# Tuning a minibinder against a DUF4440 domain-containing protein

The starting design was a 79-residue, three-helix minibinder that laid its second helix across the target, a DUF4440 domain-containing protein.

Target sequence: MSLQTSPILTSNPTDEAAIRRILQQMVDAWKRGDGAAYAAVFTEDADYIAFNGTHFKGHQEIASSHQQLFDTFLKGTYLKGDIKSMRFLSPEIALVHANYGIVDSWRTEVSLMRESIETFVALKRNGEWLFTAFHITRVQHRNWLQWVLYAIALRFSR

Starting binder: GERRRKFAVARLAFSFFRRAVSRGESISDDDILFLADFLSSAYDDAAYSNDPDAKRQARFLKSAAKKVRDFYKAQQRRR

Predicted structure:
Amino acid sequence: MSLQTSPILTSNPTDEAAIRRILQQMVDAWKRGDGAAYAAVFTEDADYIAFNGTHFKGHQEIASSHQQLFDTFLKGTYLKGDIKSMRFLSPEIALVHANYGIVDSWRTEVSLMRESIETFVALKRNGEWLFTAFHITRVQHRNWLQWVLYAIALRFSR
Amino acid sequence: GERRRKFAVARLAFSFFRRAVSRGESISDDDILFLADFLSSAYDDAAYSNDPDAKRQARFLKSAAKKVRDFYKAQQRRR
């Protein structure tokens, strides 16, 4: 067994660009309302956990669930945000954090109530980067519900 | 739970909005947009839910959000 003398790499520009490309493909697929393209950035065995805890497993579930959403609830919406960090755990594994939000077609900015934090695990297999895990949580601002009730009471209690 | 309470708060908020509109009260852009965003956030919750109640809540939320958006656009045109 040879000695391991190389440091653990924190980034690789080519690999970083590839991961940014598949994330952009995911964003573009959402804007087009294309569930199959949305799922295609994931491995066949990927775990996708939505902000409410719903778990979609693999291409079929990711594609069909999002196609249904893009045809109905999410029609005309788009994603806006950016990658906040990317850390390579190995040459073939990356941990990505991002901040995105769903934006209605008549709006241009992500609302505080629709902000989210995303965690991705990306894998390189056969020279190709894909996401194998995805977990999203909605950013909660402390006391937002109390603030909403209070604003309603003050504004409209007459 | 939390989702059911959010839907109830959305109905309450929208009812107060409608009352204010019917009375001709001044409603700031910030308050209109806040309500629109809250309704949209609740709609997202309904969209990802397999809850049997989700479709009923989604119909209300879609209609309410549209009315709030249309009111905002009308207010902008008067400026």

On helix 2, binder D31, D37, D44 and D45 formed salt bridges with target R155, R107, R114 and R138, respectively. Binder F34 and F38 rested against target M113, and binder Y48 sat by target F51 and H66. Helix 1 covered the target's hydrophobic C-terminal helix, while helix 3 reached target F73 and W106.

All structures and outcomes here were computed, not measured in a lab. Each variant was compared with the parent sequence, meaning the best design up to that point.

## 1. D45L+A47P

D45L+A47P appeared detrimental to predicted binding. Leucine at 45 traded the salt bridge to target R138 for packing against target F51. Proline at 47 kept target F73 and added L69, but binder S41 lost its hydrogen bonds. Both the missing charge and a proline in the main binding helix were plausible costs.

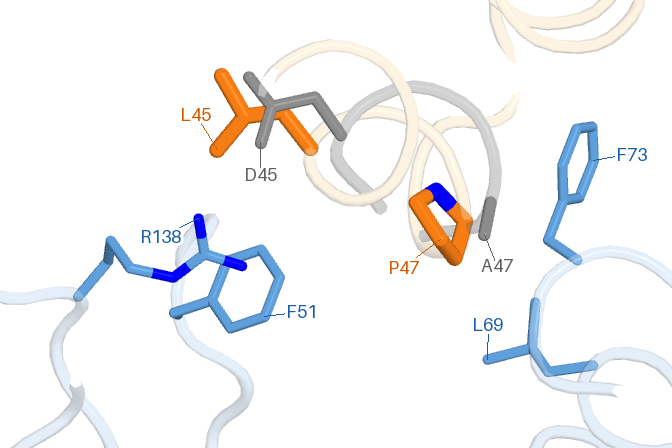
A47P and D45L near target F51, L69, F73 and R138, with old side chains gray, new ones orange and target residues blue. Throughout, dashed lines are the polar contacts of just the one model drawn; the description keeps to bonds found in a majority of the models.

## 2. A58V+R69F

A58V+R69F appeared to impair modelled binding severely. On helix 3, valine still touched target F73, and phenylalanine met target R107 as well as W106. However, binder L33 and A36 came away from that tryptophan, suggesting that the substitutions disturbed how helix 2 sat.

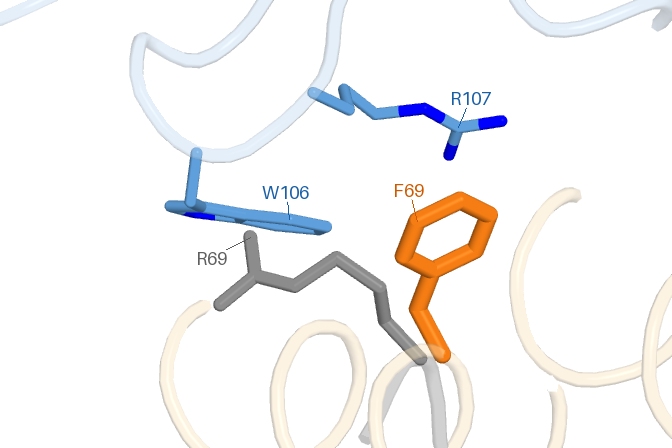
R69F near target W106 and R107, with the old binder overlaid on the new pose.

## 3. D31E+D44P

When D31E+D44P went into the binder, predicted affinity fell. Glutamate preserved the salt bridge to target R155, whereas proline gave up the one to target R114 and only grazed the surface. Proline was the likelier culprit, since it removed a charge and cannot donate a helical backbone hydrogen bond, but it was not tested alone.

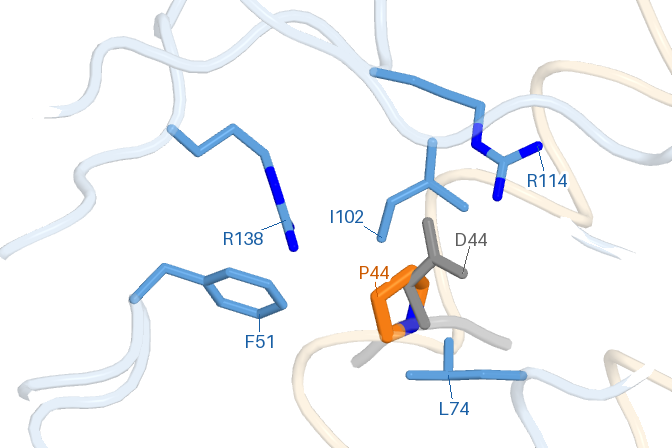
D44P among target F51, L74, I102, R114 and R138.

## 4. A46L+R69M

A46L+R69M was expected to weaken the complex greatly. Position 46 on helix 2 went from brushing target F73 to having no consistent partner. Methionine stayed against target W106, yet binder L33 and A36 again lost that contact. Simply touching the tryptophan from position 69 may not have replaced what arginine provided.

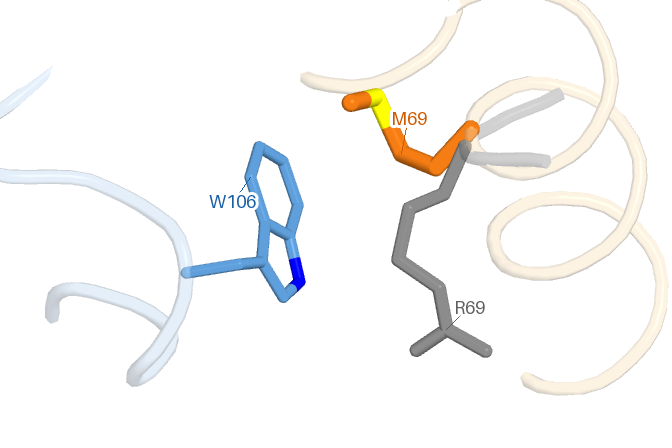
R69M beside target W106.

## 5. F17K+D45E

F17K+D45E looked harmful to computed binding. Lysine on helix 1 dropped a marginal contact with target F156. Glutamate at 45 kept the negative charge but lay against target F51, while binder D44 took over the pairing with target R138. Side-chain length may therefore have mattered at 45, although the lysine could also have contributed.

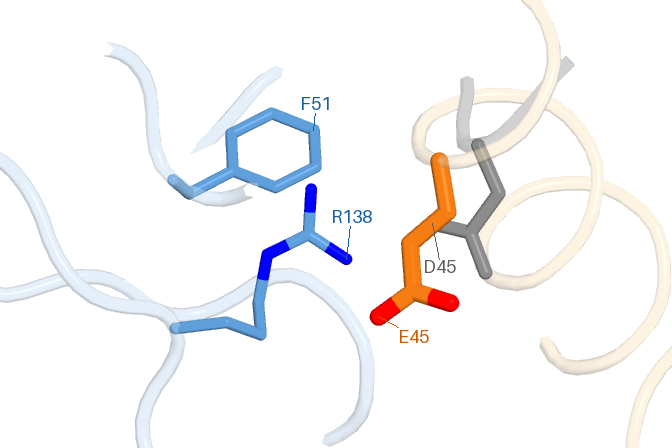
D45E with target F51 and R138.

## 6. E2D+D44N

E2D+D44N appeared to damage predicted binding badly. Near the binder's N-terminus, the new aspartate picked up target W144. Asparagine at 44 reduced the salt bridge with target R114 to a hydrogen bond. Because asparagine is nearly the same shape as aspartate, this hinted that the charge itself was valuable there.

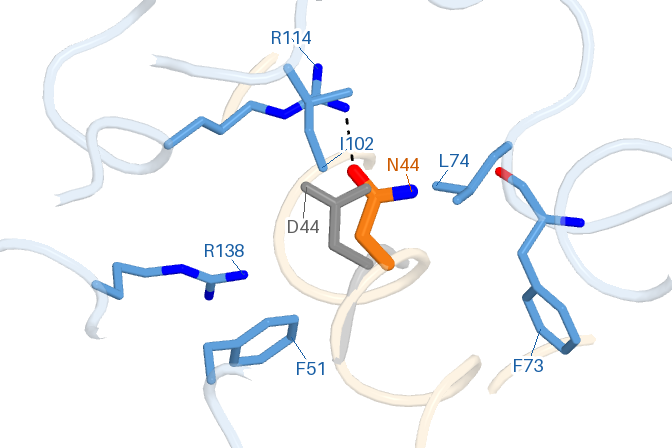
D44N among target F51, F73, L74, I102, R114 and R138.

## 7. R5L+S41A

With R5L+S41A in the binder, predicted affinity held about level. Leucine on helix 1 lost a faint contact with target L145. Alanine at 41 still nestled against target M113 but could not make serine's hydrogen bonds to that residue's backbone or to target R138. Those bonds seemed dispensable, unless R5L masked their loss.

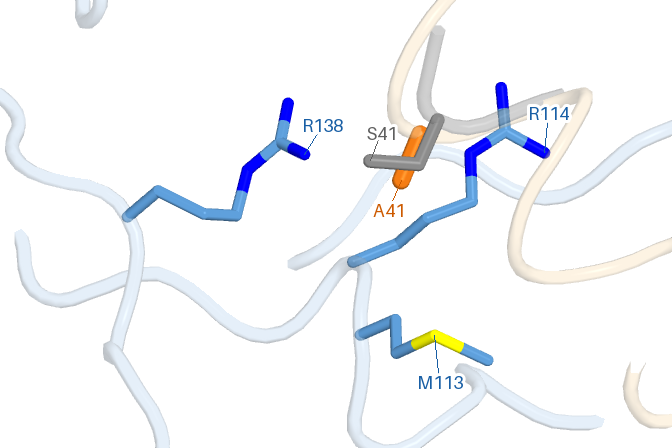
S41A near target M113, R114 and R138.

## 8. D37L+Y72M

D37L+Y72M was expected to leave the complex far weaker. Binder D37 had paired with target R107 and hydrogen-bonded to target S111, while binder Y72 had leaned on target W106. The variant could not be placed reliably, so there were no new contacts to interpret. Removing an acid and an aromatic ring from the same target loop may have cost an anchor.

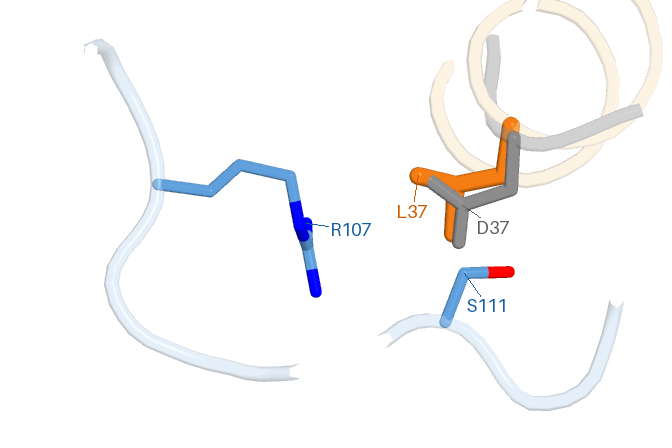
D37L with target R107 and S111.

## 9. R5S+F38Q

R5S+F38Q appeared unfavorable for modelled binding. Serine at 5 made no lasting contact. Glutamine at 38 kept target M113 but exchanged W144 for V148, and neighboring binder F34 slipped off the methionine. A polar amide was probably a poor replacement for a phenyl ring on this greasy patch.

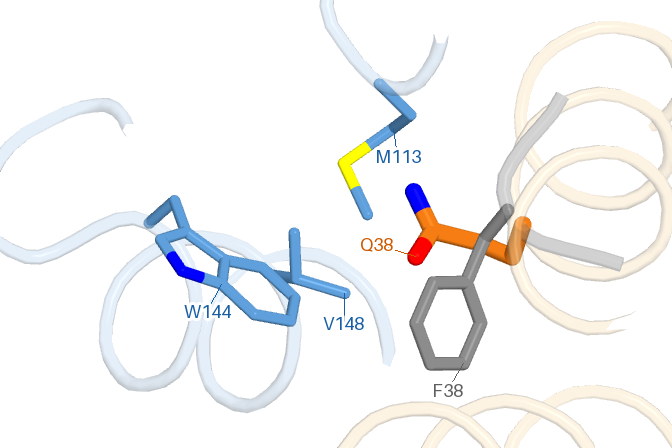
F38Q near target M113, W144 and V148.

## 10. A13L+N50S

A13L+N50S appeared to have little effect on predicted binding. On helix 1, position 13 moved from target I152 to A151, exchanging one hydrophobic neighbor for another. Position 50, in a binder loop, had no stable contact before or after. The starting design remained the parent sequence.

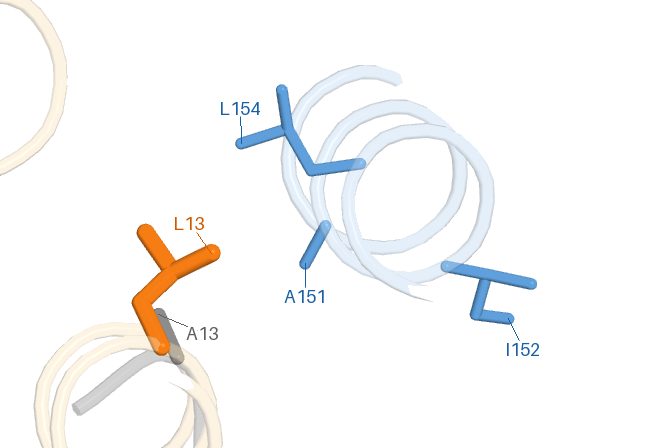
A13L beside target A151, I152 and L154.

## 11. F17L+A47L

When F17L+A47L was introduced, computed affinity stayed roughly the same. Position 17 still only skimmed target F156. Leucine at 47 reached target L69 and L74 in addition to F73, but binder S41 lost its hydrogen bonds and binder F34 left target W147. The gains and losses may have cancelled.

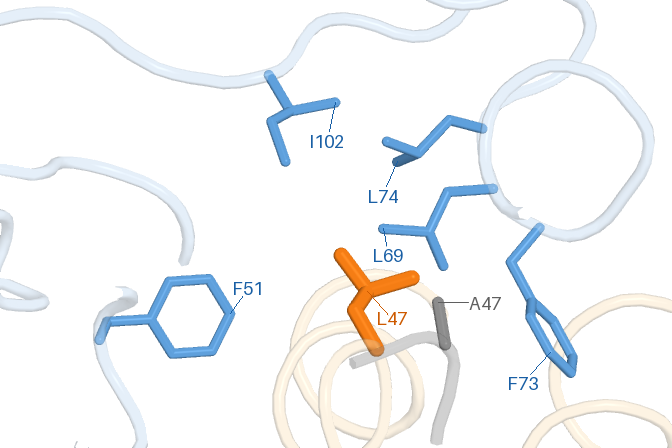
A47L among target F51, L69, F73, L74 and I102.

## 12. F16I+F34N

F16I+F34N was expected to weaken the complex. Position 16 on helix 1 shifted from target I152 and F156 to A151 and L154. Binder F34 had spanned target M113, W147 and V148, whereas asparagine retained only W147. As at position 38, losing a broad nonpolar face was a reasonable explanation, though F16I could have shared the blame.

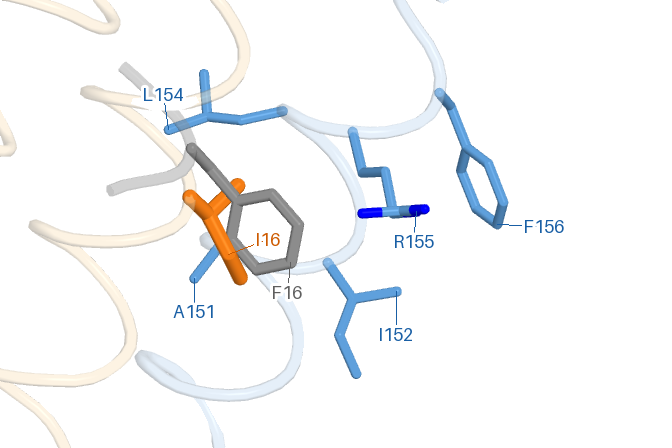
F16I near target A151, I152, L154, R155 and F156.

## 13. A46K+R69I

A46K+R69I appeared highly detrimental to predicted binding. Lysine at 46 found no regular partner, and isoleucine at 69 contacted target R107 instead of W106. Binder A36 also left target W106, and binder S40 lost its hydrogen bond to target D104. Phenylalanine, methionine and isoleucine at 69 had all accompanied large losses, suggesting that arginine's long, charged side chain helped seat the binder on this loop.

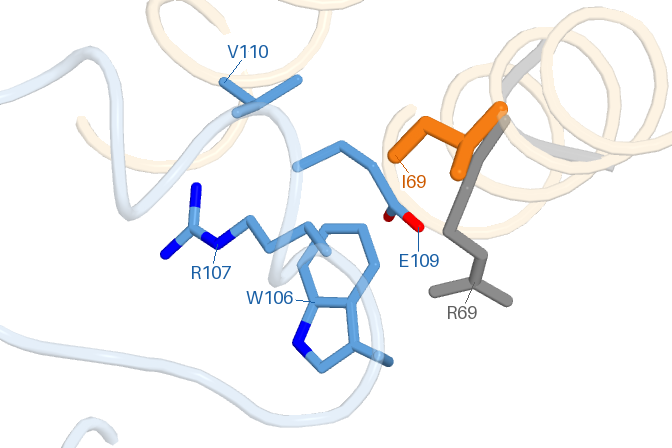
R69I near target W106, R107, E109 and V110, with the old binder superposed on the new pose.

## 14. R5L+K62H

R5L+K62H appeared to improve modelled binding, and this variant became the parent sequence. Binder R5 had only grazed target L145, binder K62 on helix 3 had no persistent contact, and neither replacement engaged the target steadily. Their own contacts thus did not explain the gain.

Elsewhere, binder Y43 gained a hydrogen bond to the backbone of target F73, and binder D44 added a salt bridge to target R138, so the effect may have been indirect. The hydrogen bond from binder D37 to target S111 disappeared, as it had in many poorer variants, which argued against its being essential.

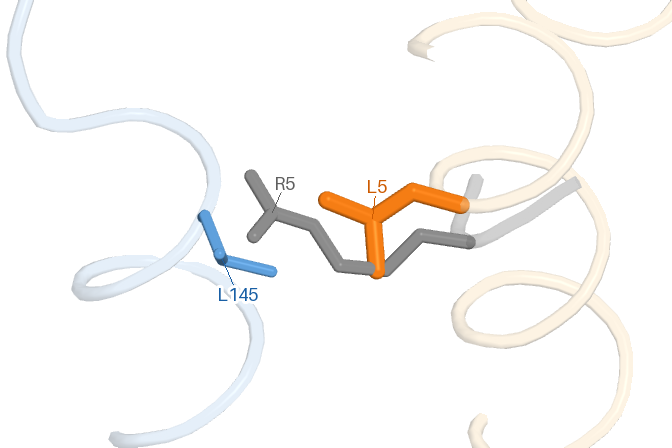
R5L with target L145.

## 15. D44Y+D45W

When D44Y+D45W went into the new parent sequence, predicted affinity fell sharply. Tyrosine lay against target F51, L74, I102 and R114 and hydrogen-bonded to target D104, while tryptophan engaged target F51 and N52. In exchange, these positions gave up their salt bridges to target R114 and R138, and distant binder D31 lost target R155. The extra packing apparently could not make up for the missing charges, and the bulk may have displaced the binder.

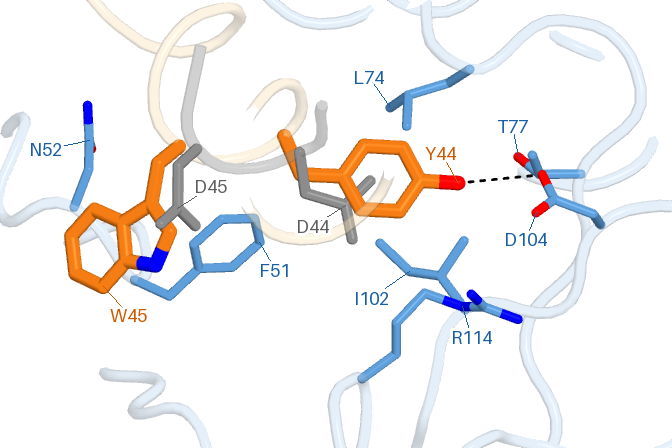
D44Y and D45W among target F51, N52, L74, T77, I102, D104 and R114.

## 16. D31F+D44E

D31F+D44E was expected to strengthen the complex, and both substitutions joined R5L+K62H in the parent sequence. Phenylalanine at 31 replaced the salt bridge to target R155 with packing against target A151, I152 and R155, a sensible match for that largely hydrophobic helix.

Glutamate at 44 kept the bridges to target R114 and R138 while its packing moved from target F51 to I102. Unlike proline, asparagine and tyrosine, it preserved the negative charge. Either substitution, or both, could have supplied the gain.

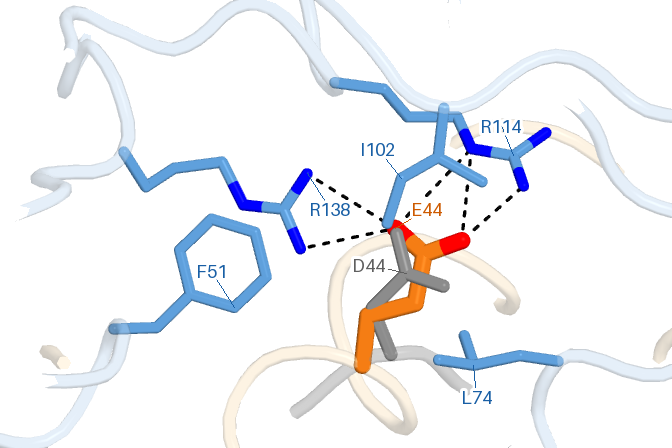
D44E among target F51, L74, I102, R114 and R138.

## 17. V9A+Y43R

V9A+Y43R appeared beneficial to predicted binding, and both substitutions were kept. Binder V9 had contacted target W144, L145 and V148, whereas alanine scarcely reached V148. Binder F16, also on helix 1, lost target I152 and F156.

Arginine at 43 retained tyrosine's packing against target F73, hydrogen-bonded to its backbone and formed a salt bridge with target D104. That pairing plausibly outweighed the nearby positive charge of target R114, although a smaller residue at 9 might also have let helix 2 settle differently.

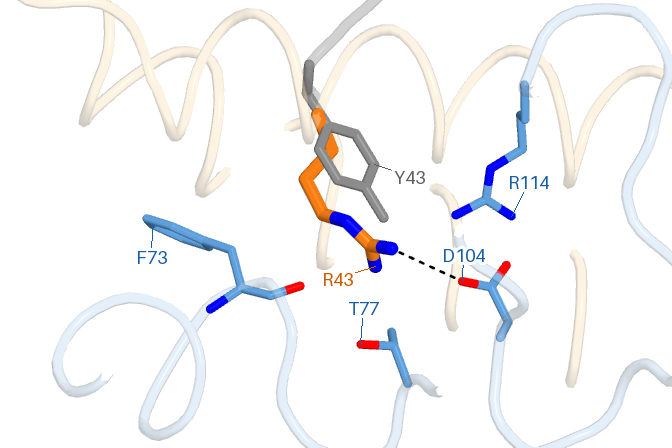
Y43R near target F73, T77, D104 and R114.

## The final design and what the target wants

Variant 17 was the best overall, carrying R5L+V9A+D31F+Y43R+D44E+K62H. It was predicted to bind far better than the starting design, with a confidently modelled interface.

Final binder: GERRLKFAAARLAFSFFRRAVSRGESISDDFILFLADFLSSAREDAAYSNDPDAKRQARFLHSAAKKVRDFYKAQQRRR

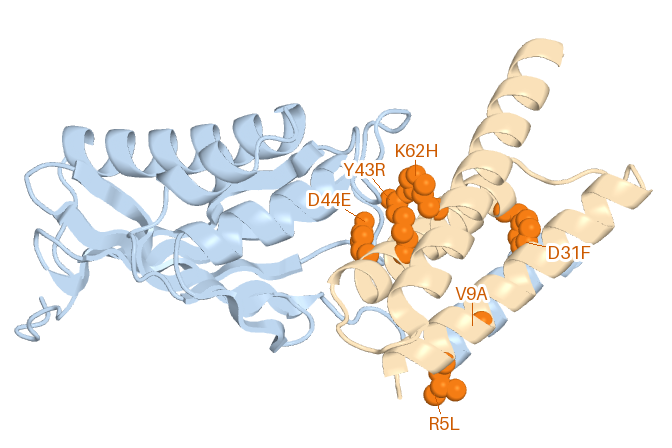
The whole final complex, with the target pale blue, the binder pale orange and side chains that differ from the start as orange spheres.

The predictions favored an interface carried by helix 2, with acids facing the target's arginines: aspartate at 37 for target R107, glutamate or aspartate at 44 for target R114 and R138, and aspartate at 45 for target R138. Arginine at 43 offered the opposite charge to target D104. Around these, they favored phenylalanines at 31, 34 and 38 over target M113 and the C-terminal helix, and arginine at 69 against target W106. Binder Y48 and Y72 also stayed in the interface, although the first was never varied and the second changed only alongside D37L.

Binder positions 13, 41, 47 and 50 seemed to tolerate some change. The predictions disfavored prolines in helix 2, neutral residues at 37, 44 or 45, polar amides at 34 or 38, and hydrophobic replacements at 69. Since substitutions always came in pairs, each of these preferences remained an inference.